The target was a bacterial putative pterin-4-alpha-carbinolamine dehydratase.

Target sequence: MTKLSEEQISLALENLRGWHRQGDMLSKTFKLPDFPRAIAFVTQIGFLAEAAAHHPDIDIRYNKVTLALTTHDAGGLTDKDIALALAADEAIN

Starting minibinder sequence: SPYELFHIRIFDDGGNYYLKIFYYDVEKGRMEEFVYRRAESEPPFFLKLLKKLFEFLKEYFKKQ

Predicted starting complex, target first:
């Protein structure tokens, strides 16, 4: 598991509209139409995370879902974080 | 709205995954916290956290 360089992160962020970087974390808040749809989205993220063997932190406030990504073992962001962020964007339609 | 009082977190601490639900308990008249924990070494741990979340929500709304 290789920690991404600053240049690699900057390049990756060009394809991650709305994702915020804060240090070793990448986060985005998704606004769903209602609570059932927020739970449906989180469920989809759960299956993607299990398949990837890589899991986000998830924070649910009514219809708003915040995903936060990092790779603890690498001490920062890796390709697994970028891939999950892209997959989350794809999942929301 | 009771939904605005819910705050649900799923996160890990490097060895365990947690489900924490902050909710209003009508019988007690205050905010309470439900906590469920699973070790990352026993997959599918993330889907088990989601199952527990669904079970909690089902019981919560059944009693409201």
């Amino acid at each position: 598991m290789t920690k991404l360089s600053e240049e690699q992160i900057s390049l990756a962020l060009e394809n991650l509209r709305g994702w915020h970087r804060q240090g070793d974390m990448l986060s985005k808040t998704f606004k769903l139409p209602d609570f059932p749809r927020a739970i449906a989205f989180v469920t989809q993220i759960g299956f993607l995370a299990e398949a990837a063997a890589h899991h986000p932190d998830i924070d649910i406030r009514y219809n708003k879902v915040t995903l936060a990504l990092t790779t603890h073992d690498a001490g920062g962001l890796t390709d697994k974080d970028i891939a999950l962020a892209l997959a989350a964007d794809e999942a929301i339609n | 709205s009771p939904y605005e009082l819910f705050h649900i977190r799923i996160f890990d601490d490097g060895g365990n995954y947690y489900l924490k639900i902050f909710y209003y308990d009508v019988e007690k008249g205050r905010m309470e916290e439900f906590v469920y924990r699973r070790a990352e070494s026993e997959p599918p741990f993330f889907l088990k956290l989601l199952k527990k979340l669904f079970e909690f929500l089902k019981e919560y709304f059944k009693k409201q």

All structures and effects on binding described here were computed, not measured.

## Variant 1: L53S

L53S replaced a leucine in the binder's helix that only grazed target I39. With this substitution, the predicted affinity fell sharply, and the starting design was kept. The serine made no lasting contact with the target. So marginal a contact hardly explains the loss; leucine may instead have supported the helix or its packing within the binder.

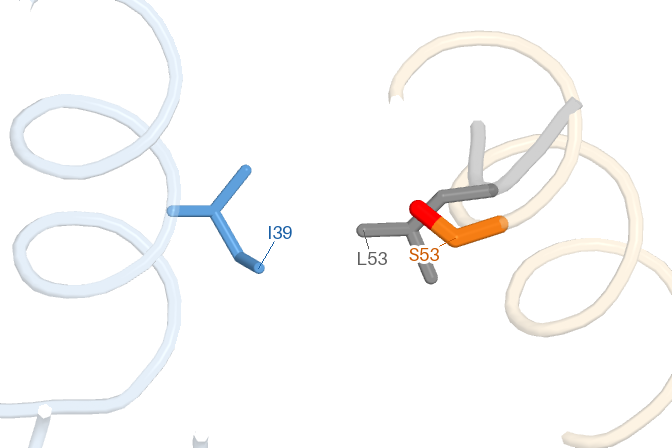
L53S near target I39, with the old side chain in gray, the new one in orange and the target in blue. Throughout, dashed lines are the polar contacts of just the one model drawn; a bond that most other predictions lack is treated as absent in the text.

## Variant 2: I8W and F11R

Both substitutions lay in the binder's first strand. I8 rested against target F35 and I60 and shared a backbone hydrogen bond with I60, while F11 lay against target D57. In predicted binding, the starting design held a large advantage. The variant could not be placed reliably on the target. Tryptophan may have been too bulky for the strands to pair, but its effect could not be separated from the arginine's.

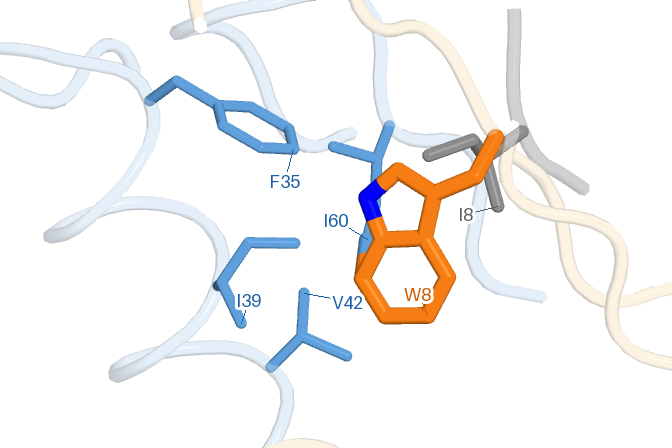
I8W with target F35, I39, V42 and I60.

## Variant 3: L47N

The binder's helical L47 touched target G46, F47 and E50. After L47N, computed binding remained comparable, and the substitution was not kept. Asparagine only brushed target F47, which suggests that the leucine's contacts contributed little.

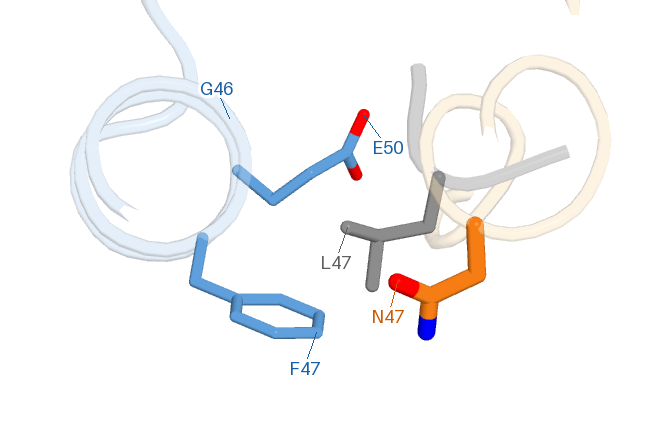
L47N with target G46, F47 and E50.

## Variant 4: L47K and L53A

The binder's helix was altered at L47, which met target G46, F47 and E50, and at L53, on the fringe of target I39. Its modelled grip loosened greatly. The lysine just reached target E50, and the alanine had no stable contact. Since L47N had been tolerated and L53S had not, losing L53 was a plausible cause, although the lysine may have contributed.

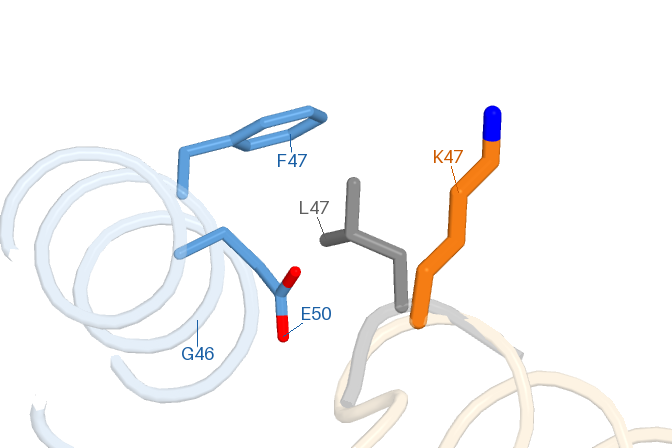
L47K with target G46, F47 and E50.

## Variant 5: Y17W

Y17W changed a tyrosine in the binder's second strand that leaned on target H55. The predicted outcome was an improvement in binding, and this became the best design so far. Tryptophan reached both H55 and P56 of the target, and binder I10 gained packing against target I58. The larger ring probably covered this target loop more fully.

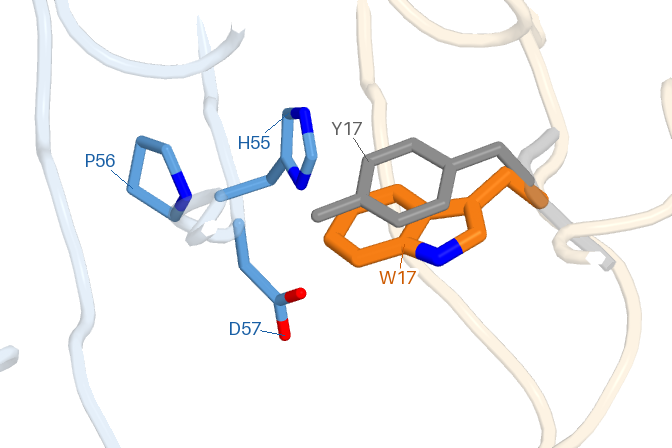
Y17W with target H55, P56 and D57.

## Variant 6: I8R and F46V

Binder I8 paired with target I60 and touched F35, while F46, in the binder's helix, sat against target G46, A49, H55 and I58. Adding I8R and F46V was expected to make binding far weaker, and neither was kept. No dependable bound arrangement emerged. A charge in one nonpolar site and a smaller side chain in another could each have been responsible.

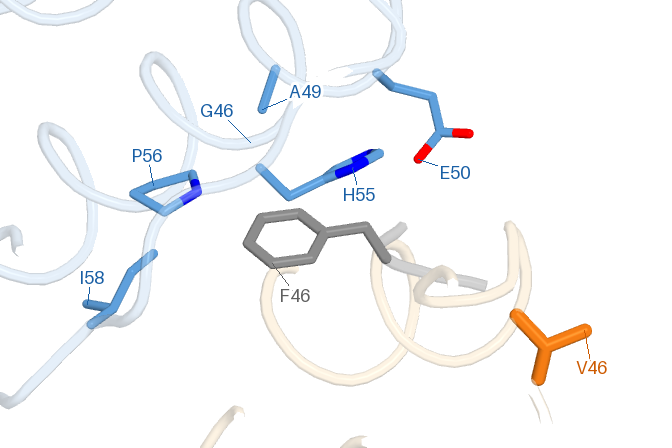
F46V, laid onto the earlier design's pose, with target G46, A49, H55 and I58.

## Variant 7: F54H

F54, in the binder's helix, lay against target I39 and T43. With F54H, the predicted affinity rose, and the substitution was carried forward alongside Y17W. Histidine exchanged that packing for a hydrogen bond to T43, whose hydroxyl probably suited a polar ring. Elsewhere, binder D12 gained a backbone hydrogen bond to target D57, and their negative charges were no longer close, which may also have helped.

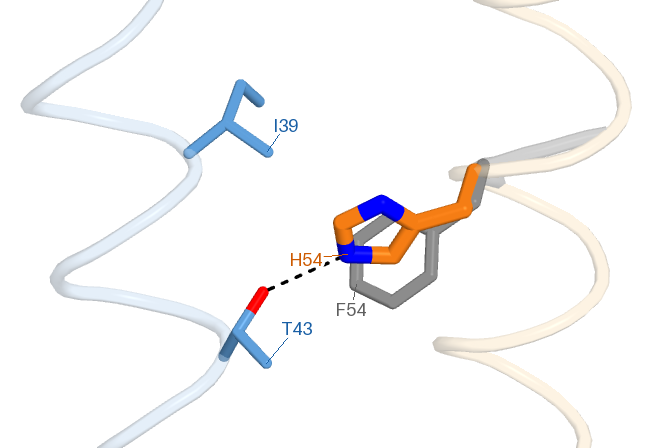
F54H with target I39 and T43.

## Variant 8: D12R

D12R reversed the charge of a residue in the binder's first strand that had a backbone hydrogen bond to target D57. In computed binding, the variant tied with the best design so far and was not adopted. Arginine preserved the bond and rested against target H72. A backbone interaction can survive a change of side chain, which may be why the reversal mattered so little.

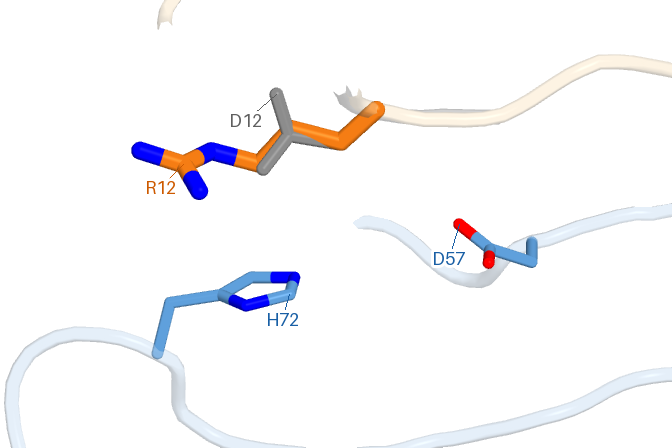
D12R with target D57 and H72.

## Variant 9: L50W

L50 of the binder's helix sat against G46 in a target helix. After L50W, predicted binding deteriorated severely. Tryptophan instead contacted target V42 and T43, hydrogen bonding to the latter. Meanwhile, binder P44 and L47 lost contact with target E50, and binder F46 with target P56. Glycine lets helices approach closely, and the large ring probably disturbed that fit at a cost the new bond could not repay.

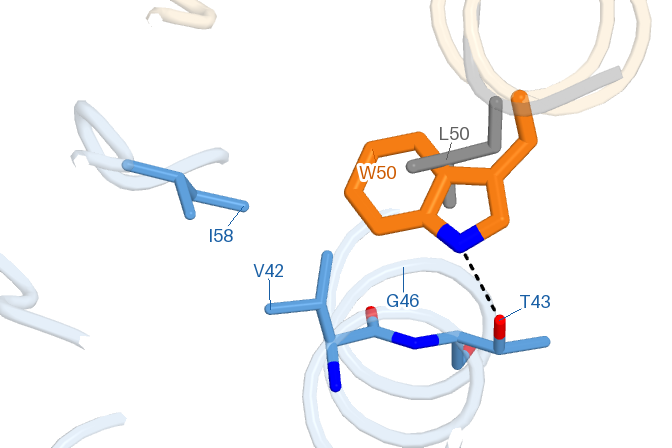
L50W with target V42, T43, G46 and I58.

## Variant 10: E4N and F46S

The binder was altered at E4, a loop residue touching target Y62, and at F46, which lay among target G46, A49, H55, P56 and I58. Its hold was predicted to loosen greatly. Asparagine had no persistent contact, and serine only skimmed target E50, which binder P44 and L47 no longer touched. Binder F45 picked up target G46 and I58, apparently without compensating. Removing the ring at position 46 was the likelier cause, though neither substitution was tried alone.

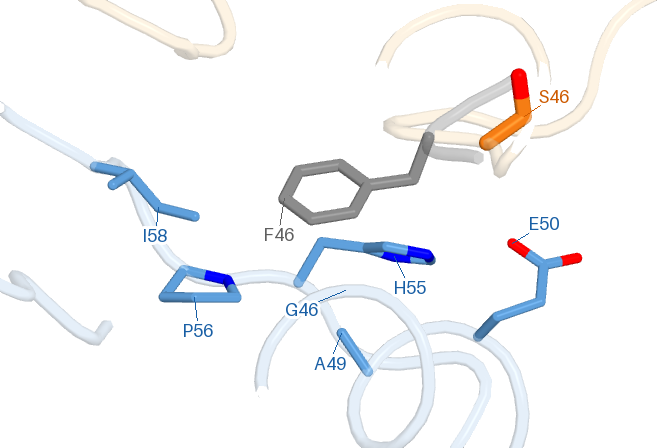
F46S with target G46, A49, E50, H55, P56 and I58.

## Variant 11: I10N

I10N changed a residue in the binder's first strand whose backbone was hydrogen bonded to that of target I58. The computed outcome was a steep decline in binding, with no reliable placement on the target. Asparagine can form the same backbone bond, but it is polar and favors strands less than isoleucine does. The side chain probably helped hold the strand in shape for pairing.

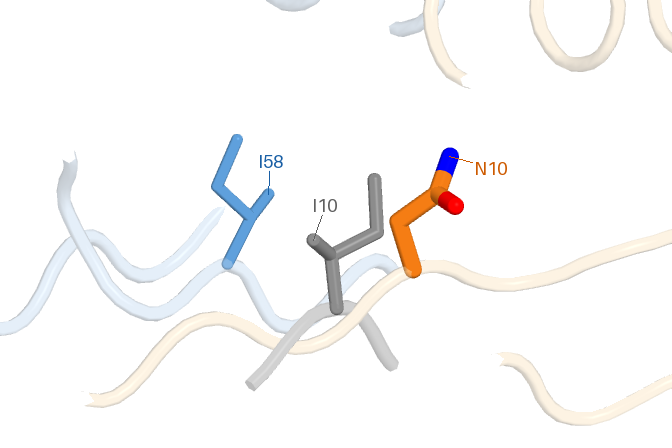
I10N, laid onto the earlier design's pose, with target I58.

## Variant 12: I8K

Binder I8 combined a backbone bond to target I60 with packing against target F35 and I60. Adding I8K was expected to weaken binding greatly, and the variant's position on the target was left uncertain. Here a change at position 8 was enough by itself, probably because lysine brought a charge and a flexible chain to a site suited to a compact, nonpolar one.

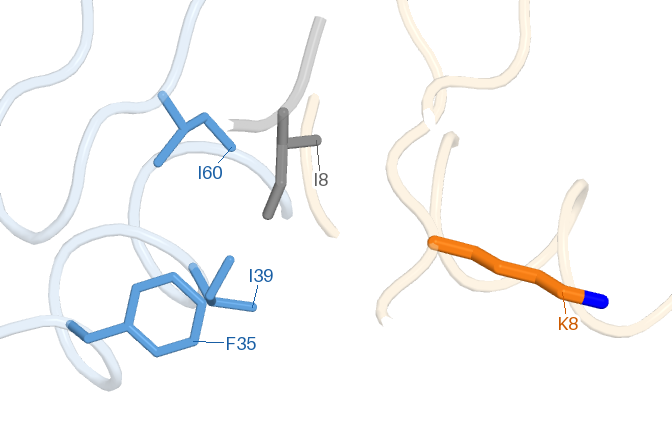
I8K, laid onto the earlier design's pose, with target F35, I39 and I60.

## Variant 13: F46W

F46W enlarged the binder ring that contacted target G46, A49, H55, P56 and I58. With it, the modelled affinity fell, so phenylalanine stayed. Tryptophan retained G46, H55 and I58 but lost A49 and P56. Binder L50 shifted from target G46 to T43, and binder P44 left target E50. Binder D12 traded its bond to target D57 for one to H72, with its charge near that of D57. The site appeared to accept a larger ring only by rearranging its surroundings.

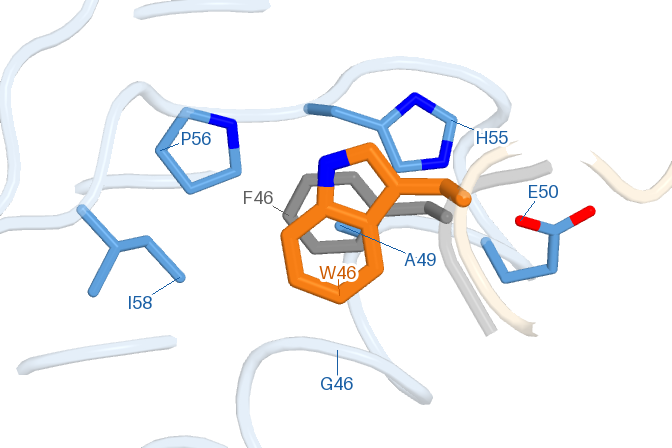
F46W with target G46, A49, H55, P56 and I58.

## Variant 14: W17N and P44Y

Binder W17 covered target H55 and P56, and P44, in the loop before the binder's helix, touched target E50. Predicted binding was a tie between this variant and the best design so far, which was retained. Asparagine made no consistent contact, while tyrosine still met E50. Given the earlier gain from Y17W, the contacts did not explain the tie. Tyrosine may have offset a loss, or W17 may have mattered less by this stage.

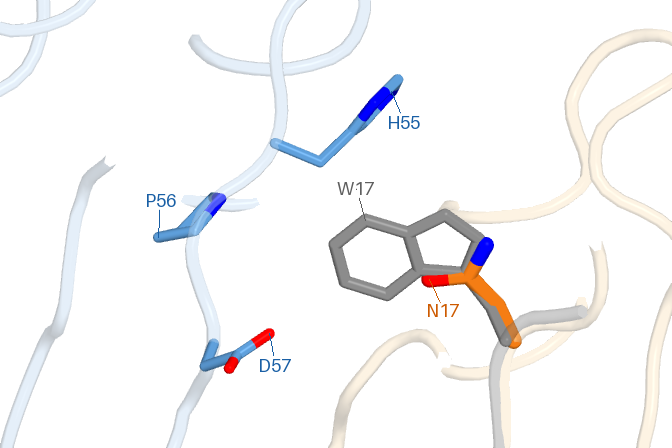
W17N with target H55, P56 and D57.

## Variant 15: F6L and H7R

The binder's loop residue F6 touched target F35, and H7, in its first strand, hydrogen bonded to target D59 and R61. After both substitutions, computed binding remained comparable, and the pair was not adopted. Leucine still touched F35. Arginine formed a salt bridge with D59 but lay against the positively charged R61, so attraction and repulsion may have cancelled. Binder D12 also lost its backbone bond to target D57 as their charges drew close.

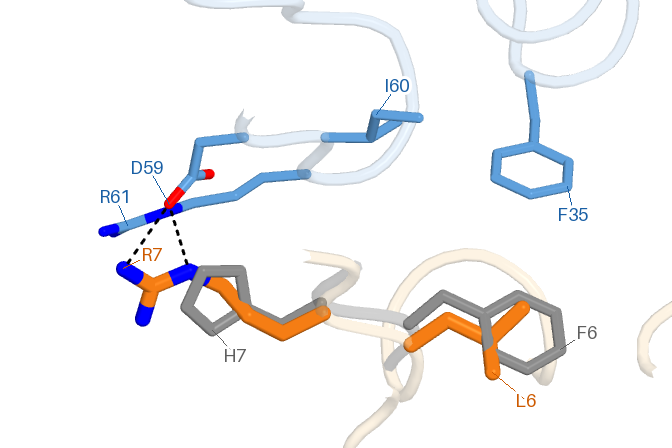
H7R and F6L with target F35, D59, I60 and R61.

## Variant 16: F11K

F11K altered the binder's first strand where it lay against target D57. The binder's predicted grip was thereby loosened greatly. Lysine still touched D57 but formed no salt bridge with it. Binder R9 gained one with target D59 while nearing the like charge of R61, and binder H54 settled against target T43. However, binder P44, F45 and F46 lost contact with target E50, H55 and A49, respectively. The phenylalanine may have helped seat the binder as a whole.

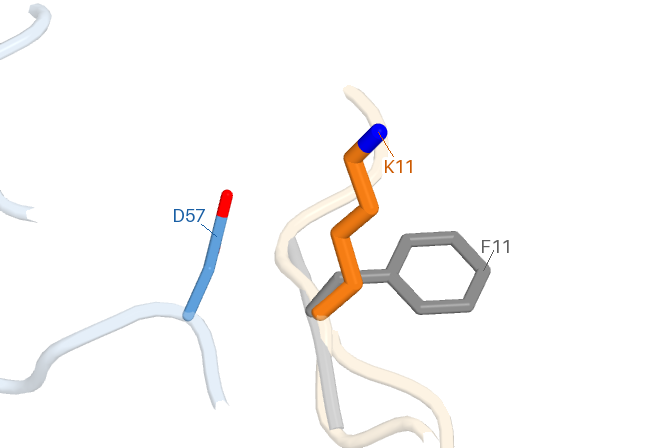
F11K with target D57.

## Variant 17: Y3E and F6L

These substitutions changed the binder's N-terminal loop, where Y3 touched target F35 and Y62, and F6 touched F35. The predicted outcome was improved binding, and both were carried forward. The new residues kept the same partners. Binder D12 gained a hydrogen bond to target H72, but lost its backbone bond to target D57 and sat near that residue's charge. The contacts offered no clear explanation. F6L had been part of a tie with H7R, but neither it nor Y3E was tried alone, so the gain belonged to the pair.

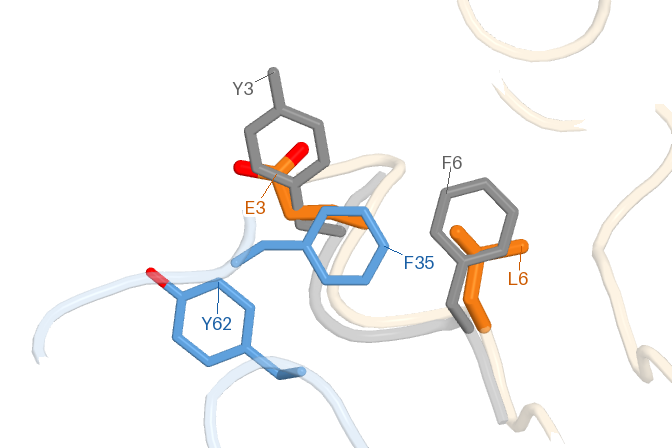
F6L and Y3E with target F35 and Y62.

## Variant 18: H7E and I8L

In the binder's first strand, H7 hydrogen bonded to target D59 and R61, and I8 paired with target I60 while touching F35. Adding H7E and I8L was expected to make binding much weaker, and neither was kept. The variant had no trustworthy bound position. Glutamate may have been repelled by D59, and leucine lacks the branching near the backbone that suits isoleucine to strands; either could have upset the pairing.

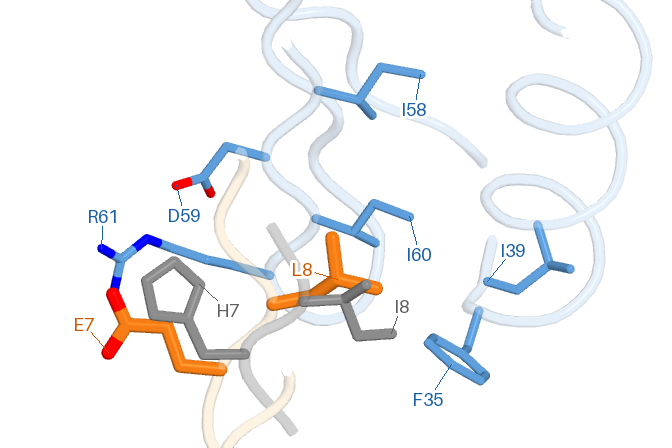
I8L and H7E, laid onto the earlier design's pose, with target F35, D59, I60 and R61.

## The best design and what the target favors

Variant 17 was the best design overall. It carried Y3E, F6L, Y17W and F54H, was predicted to bind far better than the starting design, and had a confidently modelled interface.

Final sequence: SPEELLHIRIFDDGGNWYLKIFYYDVEKGRMEEFVYRRAESEPPFFLKLLKKLHEFLKEYFKKQ

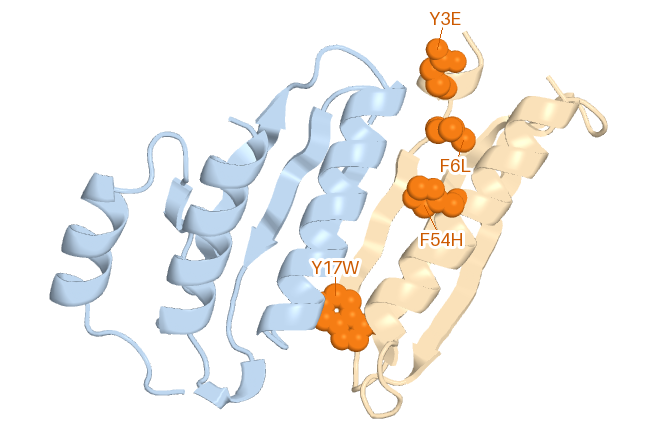
The final complex, with the target in pale blue, the binder in pale orange and the side chains that differ from the start as orange spheres.

The predictions favored a binder strand paired with target I58 and I60, with isoleucine at binder positions 8 and 10 and phenylalanine at 11. Histidine at 7 suited the opposite charges of target D59 and R61. In the binder's helix, they favored phenylalanine at 46, leucine at 50 against target G46, and leucine at 53 despite its scant contact. Histidine at 54 offered target T43 a hydrogen bond.

At the edges, the predictions preferred tryptophan to tyrosine at binder position 17, over target H55 and P56, although it was dispensable when P44Y came with its removal. They also favored binder E3 and L6 together near target F35. The binder tolerated D12R and L47N, so those positions appeared to leave room for change.

The substitutions to avoid, by these predictions, were lysine at binder positions 8 or 11, asparagine at 10, serine at 53 and tryptophan at 46 or 50. Small residues at 46 and other replacements at 8 also fared badly, though they were tried only alongside another substitution.